# Swapping residues in a minibinder for a YjbQ family protein

The target is a YjbQ family protein.

Target sequence: MAERDAQGIQSVITLSTHRREELIDITREVEAVVARSGVQSGLCNVYVQGATAGIMIQENWDDSVQEDALDLLRRLIPRGVWRHDRQDGNGDAHLKSGLVGPSETIPIIGGKLGLSTWQNIFLCEFDGPRAERRVVVTVLPLGDGHGSR

Starting binder: SAYRRALEALAELVASQLRELRASSGGSLAEREDALREIMRAAKDAQQAIIRANARLPGGNSERNEALKISAQRRMRQMFDDEFEYLERLAQ

In silico complex, binder last:
Amino acid sequence: MAERDAQGIQSVITLSTHRREELIDITREVEAVVARSGVQSGLCNVYVQGATAGIMIQENWDDSVQEDALDLLRRLIPRGVWRHDRQDGNGDAHLKSGLVGPSETIPIIGGKLGLSTWQNIFLCEFDGPRAERRVVVTVLPLGDGHGSR
Amino acid sequence: SAYRRALEALAELVASQLRELRASSGGSLAEREDALREIMRAAKDAQQAIIRANARLPGGNSERNEALKISAQRRMRQMFDDEFEYLERLAQ
């Protein structure tokens, strides 16, 4: 849902996840929000609403980078050894989420996300499958109201 | 092999699409970048389909086939790097 307030726009991307851990490229969806905003210079914040998911900027061309990231997190944060596992069996997912972080902010340059060639925006699922993950995209113009046009 | 030929055909298709994009007139720099990123996405999807189809075959995950995949990925990566560099120069 797109929302224009204080010369910005806010939209929610919803998606399902299908494996316990996966990285899902949401760059195209975020680009669409930025394009609809009309903002030429500003900031785009991407925030996943959940304590077991994260947002990561990374390459999507070589799949092994994604696998390496998950392998690293699994080595650092193994399953089954956390106190929270007694509640939900997902203590590792909470810690992976906290380490990666729930958000990224990307500059808007010339009306586009200021991503370099090999940068993509990933939703990181650490506790799937989930019928619905919600990613809030907020676009704020630099301070002269360009985004209101 | 069929795998090698499929990967080579994909790389040639990408090269052709990038030549057409560079040769086209009209469109803003932003529109050209969008088109370039769409070519990248389509190439990634096609590459994954080729890789998955090959992985279903006996011996599909051989070291030789892994080397073929890496070689094709590096070739196309260089093509995309060159086109983004060209686009950056146009923006200056």

All structures and binding changes here are computed by a model rather than measured.

## R77Y/D81L

Q: On binder helix 3, Arg77 forms a salt bridge with target Glu59 and touches Trp61 and Trp118, while the binder's Asp81 hydrogen-bonds to that same Trp118. What does R77Y/D81L do?

A: It is predicted to weaken binding greatly, so the starting design remains the current lead. The model cannot place the mutant reliably, though losing both polar links is a plausible cause.

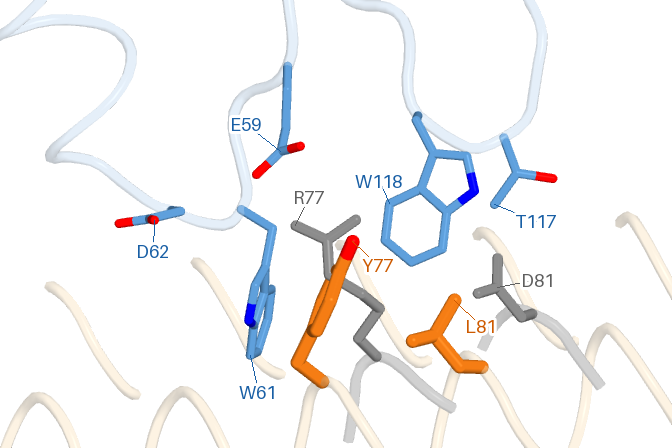
R77Y/D81L near target Glu59, Trp61 and Trp118, with old side chains gray, new ones orange and target residues blue. Each close-up shows one of several predicted models, with close polar atoms joined by dashes; the text goes by what most predictions agree on, which may be fewer bonds.

## K44N/Q73N

Q: Binder Lys44, on helix 2, hydrogen-bonds to target Asn60 and touches Trp61, which also bonds to the backbone of binder Gln73 on helix 3. How does K44N/Q73N fare?

A: It underperforms badly in silico and is dropped. Both asparagines touch target Trp61, but its hydrogen bond disappears, as does the bond to Asn60's side chain. Binder Arg37 also releases the target backbone, so the shorter residues may shift how the helices sit.

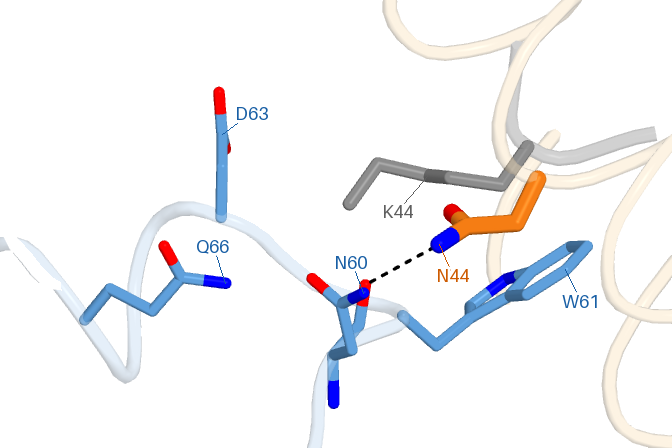
K44N beside target Asn60 and Trp61.

## R41Y/K44N

Q: Binder Arg41, on helix 2, pairs with target Glu31 but lies against the like-charged Arg28. What if R41Y accompanies K44N, at the contact with target Asn60 and Trp61?

A: Predicted binding is essentially unchanged, and the lead stays. Binder Tyr41 rests on target Arg28 and hydrogen-bonds to Glu31, while binder Asn44 keeps only the Trp61 contact. Relief of charge repulsion may offset the lost bonds.

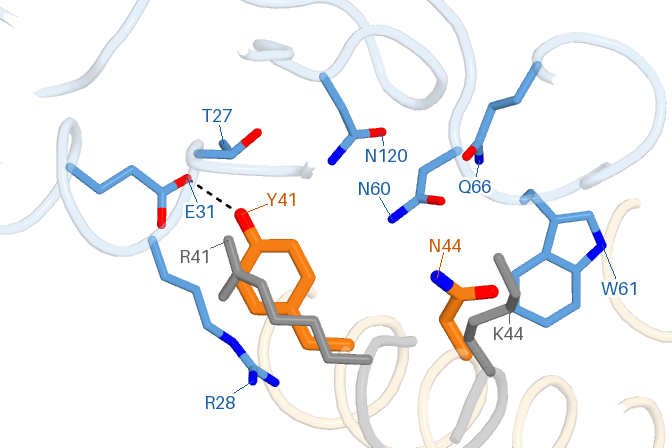
R41Y/K44N near target Arg28, Glu31, Asn60 and Trp61.

## M40L/K44T

Q: On binder helix 2, Met40 leans on target Trp118, one turn from the lysine that bonds to target Asn60. What comes of M40L/K44T?

A: The mutant outperforms the start in silico and becomes the current lead. Binder Leu40 reaches both target Trp61 and Trp118, and binder Thr44 sits against target Asn60 and Trp61. The binder's Gln47 and Gln48 gain hydrogen bonds to that loop's backbone. Compact, branched side chains probably let the helix settle closer, though neither swap can be credited alone.

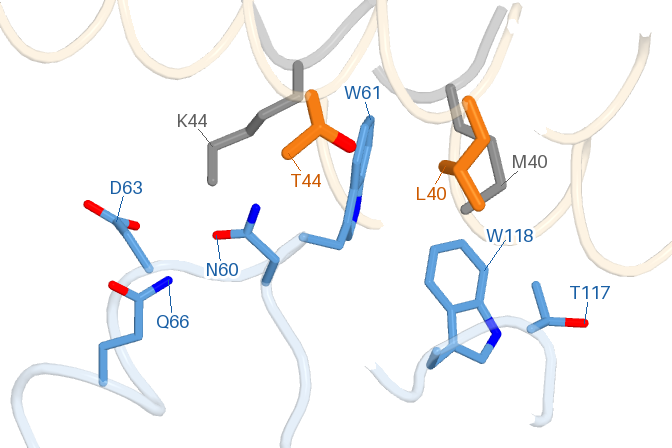
M40L/K44T among target Asn60, Trp61 and Trp118.

## R77V/F84L

Q: On binder helix 3, Arg77 engages target Glu59 and Trp118, and Phe84 covers target Thr117. How does R77V/F84L compare with the new lead?

A: It is far inferior by the score and is discarded. No dependable bound structure emerges, but valine cannot form arginine's salt bridge, which may contribute.

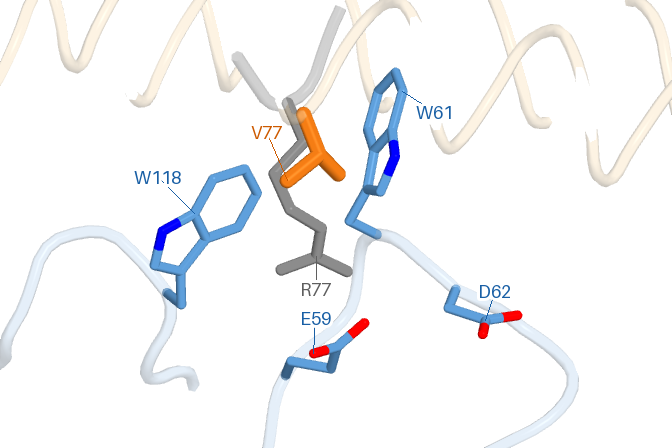
R77V near target Glu59 and Trp118.

## R37I/F84S

Q: Binder Arg37, on helix 2, hydrogen-bonds to the backbone of target Leu115, and binder Phe84 touches Thr117 in the same target loop. What is the effect of R37I/F84S?

A: The pair is predicted to weaken binding and is not kept. Isoleucine touches target Thr117 and serine hydrogen-bonds to it, apparently too little to replace the backbone bond and aromatic packing.

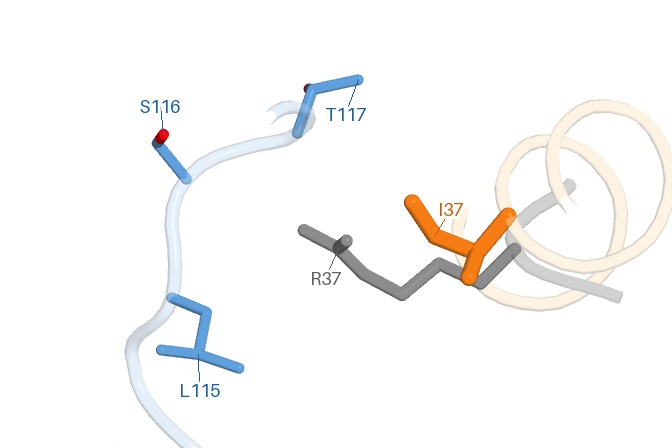
R37I beside target Leu115, Ser116 and Thr117.

## R37Q/M76L

Q: Binder Met76, on helix 3, rests against target Trp61, while binder Arg37 holds the backbone of target Leu115. What about R37Q/M76L?

A: This mutant underperforms by a wide margin in silico, leaving the lead unchanged. Binder Leu76 still meets target Trp61, but binder Gln73 and Phe80 stop packing against it. Binder Gln37 finds no lasting partner, perhaps because it lacks arginine's reach.

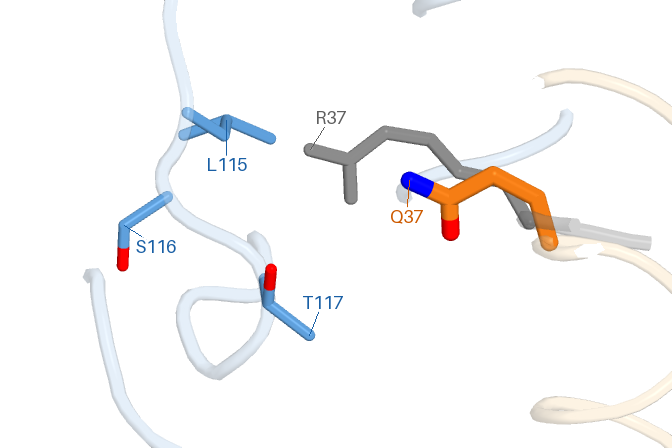
R37Q beside target Leu115, Ser116 and Thr117.

## D34N/A43Y

Q: On binder helix 2, Asp34 forms a salt bridge with target Lys112, and Ala43 just grazes target Trp61. What does D34N/A43Y do?

A: It is predicted to weaken binding sharply and is set aside. Binder Asn34 hydrogen-bonds to the lysine, binder Glu33 takes over the salt bridge, and the tyrosine lies against target Trp61. These contacts do not explain so large a drop.

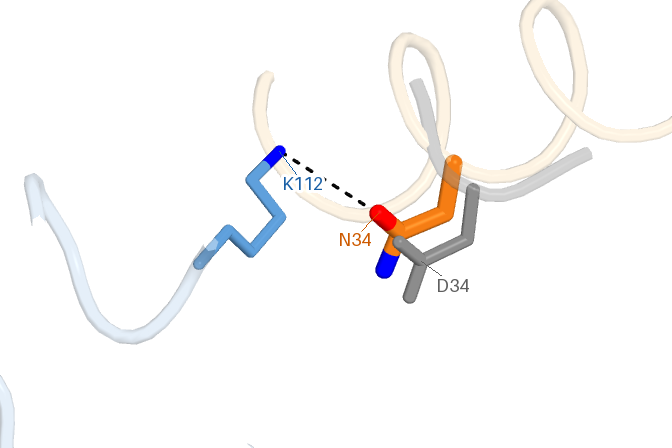
D34N next to target Lys112.

## L40H/F84Q

Q: Binder Leu40 spans target Trp61 and Trp118, and binder Phe84 meets target Thr117. How does L40H/F84Q perform?

A: By the score it is much inferior, so the lead holds. Histidine touches all of these target residues and glutamine hydrogen-bonds to Thr117, but binder Arg37 loses its backbone bond. Burying polar groups likely costs more in shed water than the contacts repay.

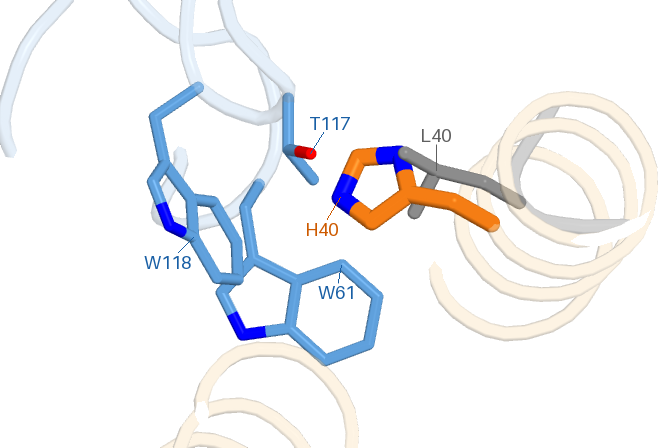
L40H among target Trp61, Thr117 and Trp118.

## L40F/R41Q

Q: Binder Leu40 contacts target Trp61 and Trp118, and its neighbor Arg41 pairs with target Glu31. Where does L40F/R41Q land?

A: It greatly underperforms the current lead in silico and is dropped. Phenylalanine reaches both tryptophans and target Thr117, but binder Phe80 comes off target Trp118, suggesting crowding. Glutamine touches target Arg28 and leaves Glu31 without its salt bridge.

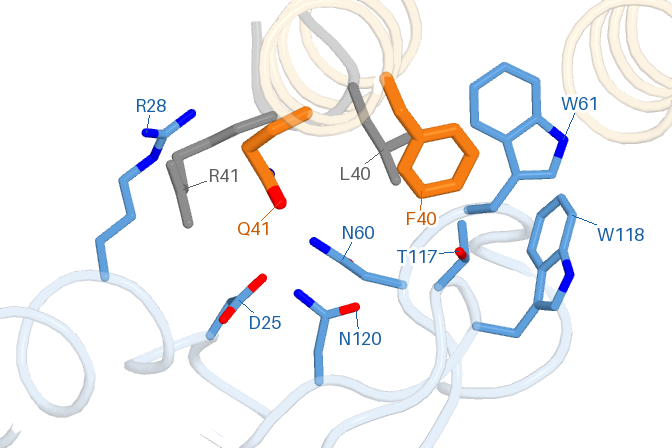
L40F/R41Q near target Arg28, Trp61, Thr117 and Trp118.

## R77D/F80L

Q: On binder helix 3, Arg77 pairs with target Glu59, and Phe80 lies against target Trp61 and Trp118. What follows from R77D/F80L?

A: The swaps are predicted to weaken binding severely and are not kept. The mutant's placement is uncertain. Aspartate may repel target Glu59, and leucine offers the tryptophans less surface.

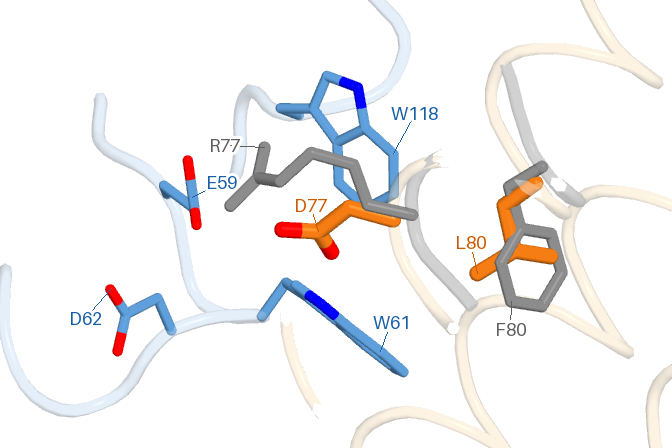
R77D/F80L superimposed on the current lead's pose, near target Glu59, Trp61 and Trp118.

## A30S/Q48H

Q: Toward opposite ends of binder helix 2, Ala30 brushes target Lys112 and Gln48 hydrogen-bonds to target Asn60. How does A30S/Q48H fare?

A: It is superior by the score and becomes the current lead. Serine hydrogen-bonds to the lysine. Histidine bonds to the backbone of target Asn60 and Trp61 and nestles against Asn60 and Asp63. Together they probably secure the edges of the interface without disturbing its center.

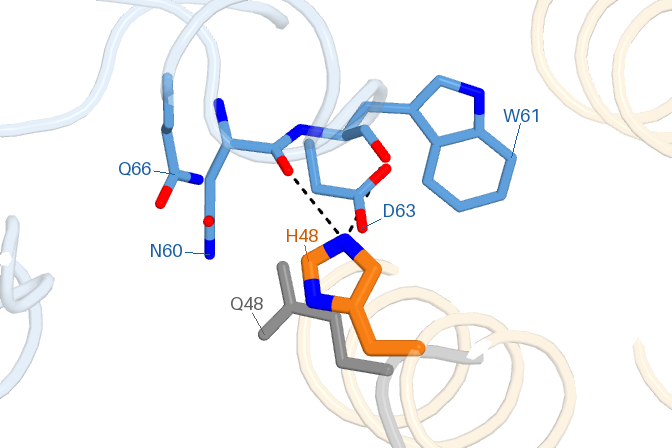
Q48H beside target Asn60, Trp61 and Asp63.

## E33R/F80M

Q: Binder Glu33, on helix 2, lies along target Lys112, while binder Phe80 spans target Trp61 and Trp118. What does E33R/F80M do to the new lead?

A: The mutant underperforms in silico and is discarded. Binder Arg33 takes over Arg37's bond to target Leu115, and binder Ser30 releases target Lys112. Neither Met80 nor Leu40 of the binder now packs against target Trp61, so poorer cover of that ring may be the cost.

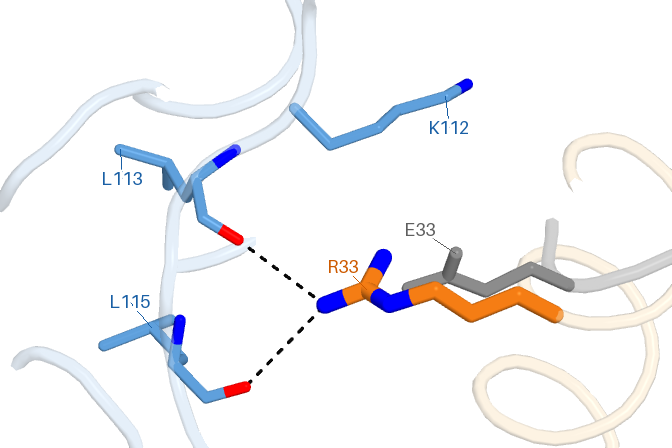
E33R near target Lys112 and Leu115.

## R77F/D81E

Q: Binder Arg77 and Asp81 both contact target Trp118, and the arginine also pairs with target Glu59. What about R77F/D81E?

A: It is predicted to weaken binding, and the lead stays. Both new residues touch target Trp118, and glutamate preserves the hydrogen bond to it. The missing salt bridge to target Glu59 is the likeliest reason.

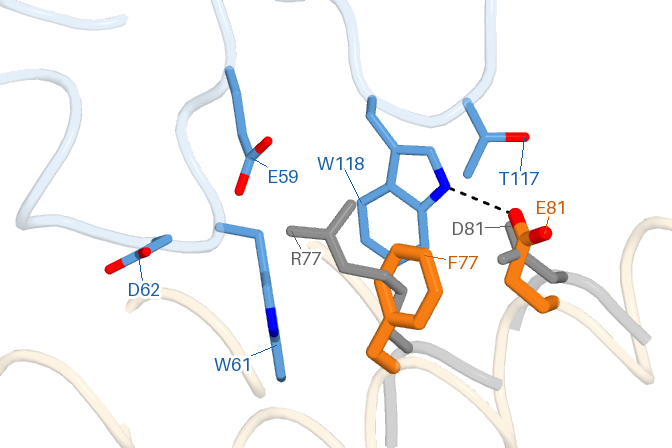
R77F/D81E near target Glu59 and Trp118.

## R41W/R77W

Q: Binder Arg41 and Arg77 form salt bridges with target Glu31 and Glu59, respectively. How does R41W/R77W compare?

A: It is far inferior by the score and is rejected. Binder Trp41 leans on target Arg28, and binder Trp77 on target Trp61 and Trp118. Ring packing apparently cannot replace the salt bridges and binder Arg37's backbone bond, which is also lost.

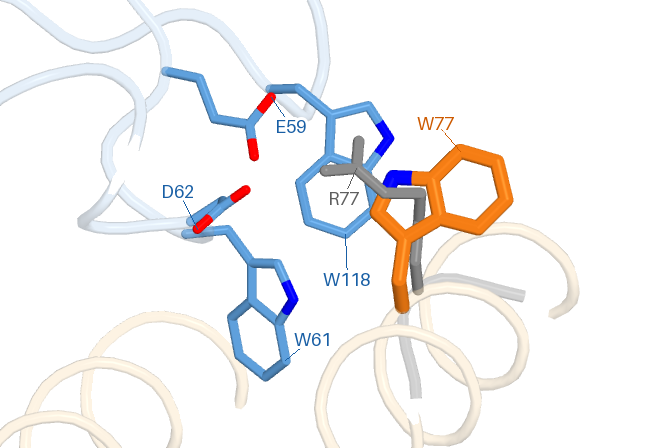
R77W near target Glu59, Trp61 and Trp118.

## The final design and what this target wants

The best design carries A30S/M40L/K44T/Q48H. Together these swaps are predicted to strengthen binding greatly over the start, and the interface is modelled with confidence.

Final binder: SAYRRALEALAELVASQLRELRASSGGSLSEREDALREILRAATDAQHAIIRANARLPGGNSERNEALKISAQRRMRQMFDDEFEYLERLAQ

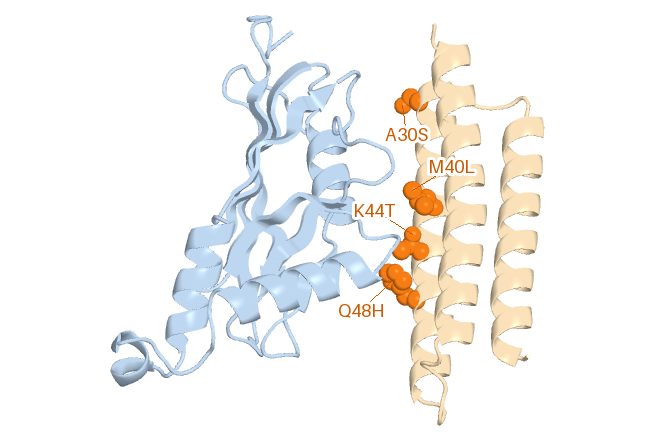
The final complex, with the target pale blue, the binder pale orange and the A30S/M40L/K44T/Q48H side chains as orange spheres.

The predictions favor a fitted hydrophobic surface around target Trp61 and Trp118, supplied by binder Leu40, Met76 and Phe80, with a compact Thr44 alongside and Phe84 covering target Thr117. At the edges they favor hydrogen-bonding residues: binder Ser30 for target Lys112, and binder Gln47 and His48 for the backbone around target Trp61.

They also favor keeping the binder's charged anchors: Arg77 for target Glu59, Asp34 for target Lys112, and a long Arg37 for the backbone of target Leu115. Binder position 41 appears to need a partner for target Glu31, either arginine or possibly tyrosine.

Because the swaps come in pairs, single-position lessons are inferences. The most consistent is to avoid replacing binder Arg77, since every mutant lacking it underperforms in silico. The predictions also discourage rings at binder position 40, shorter residues at 37, and removing the phenylalanine at 80 or 84.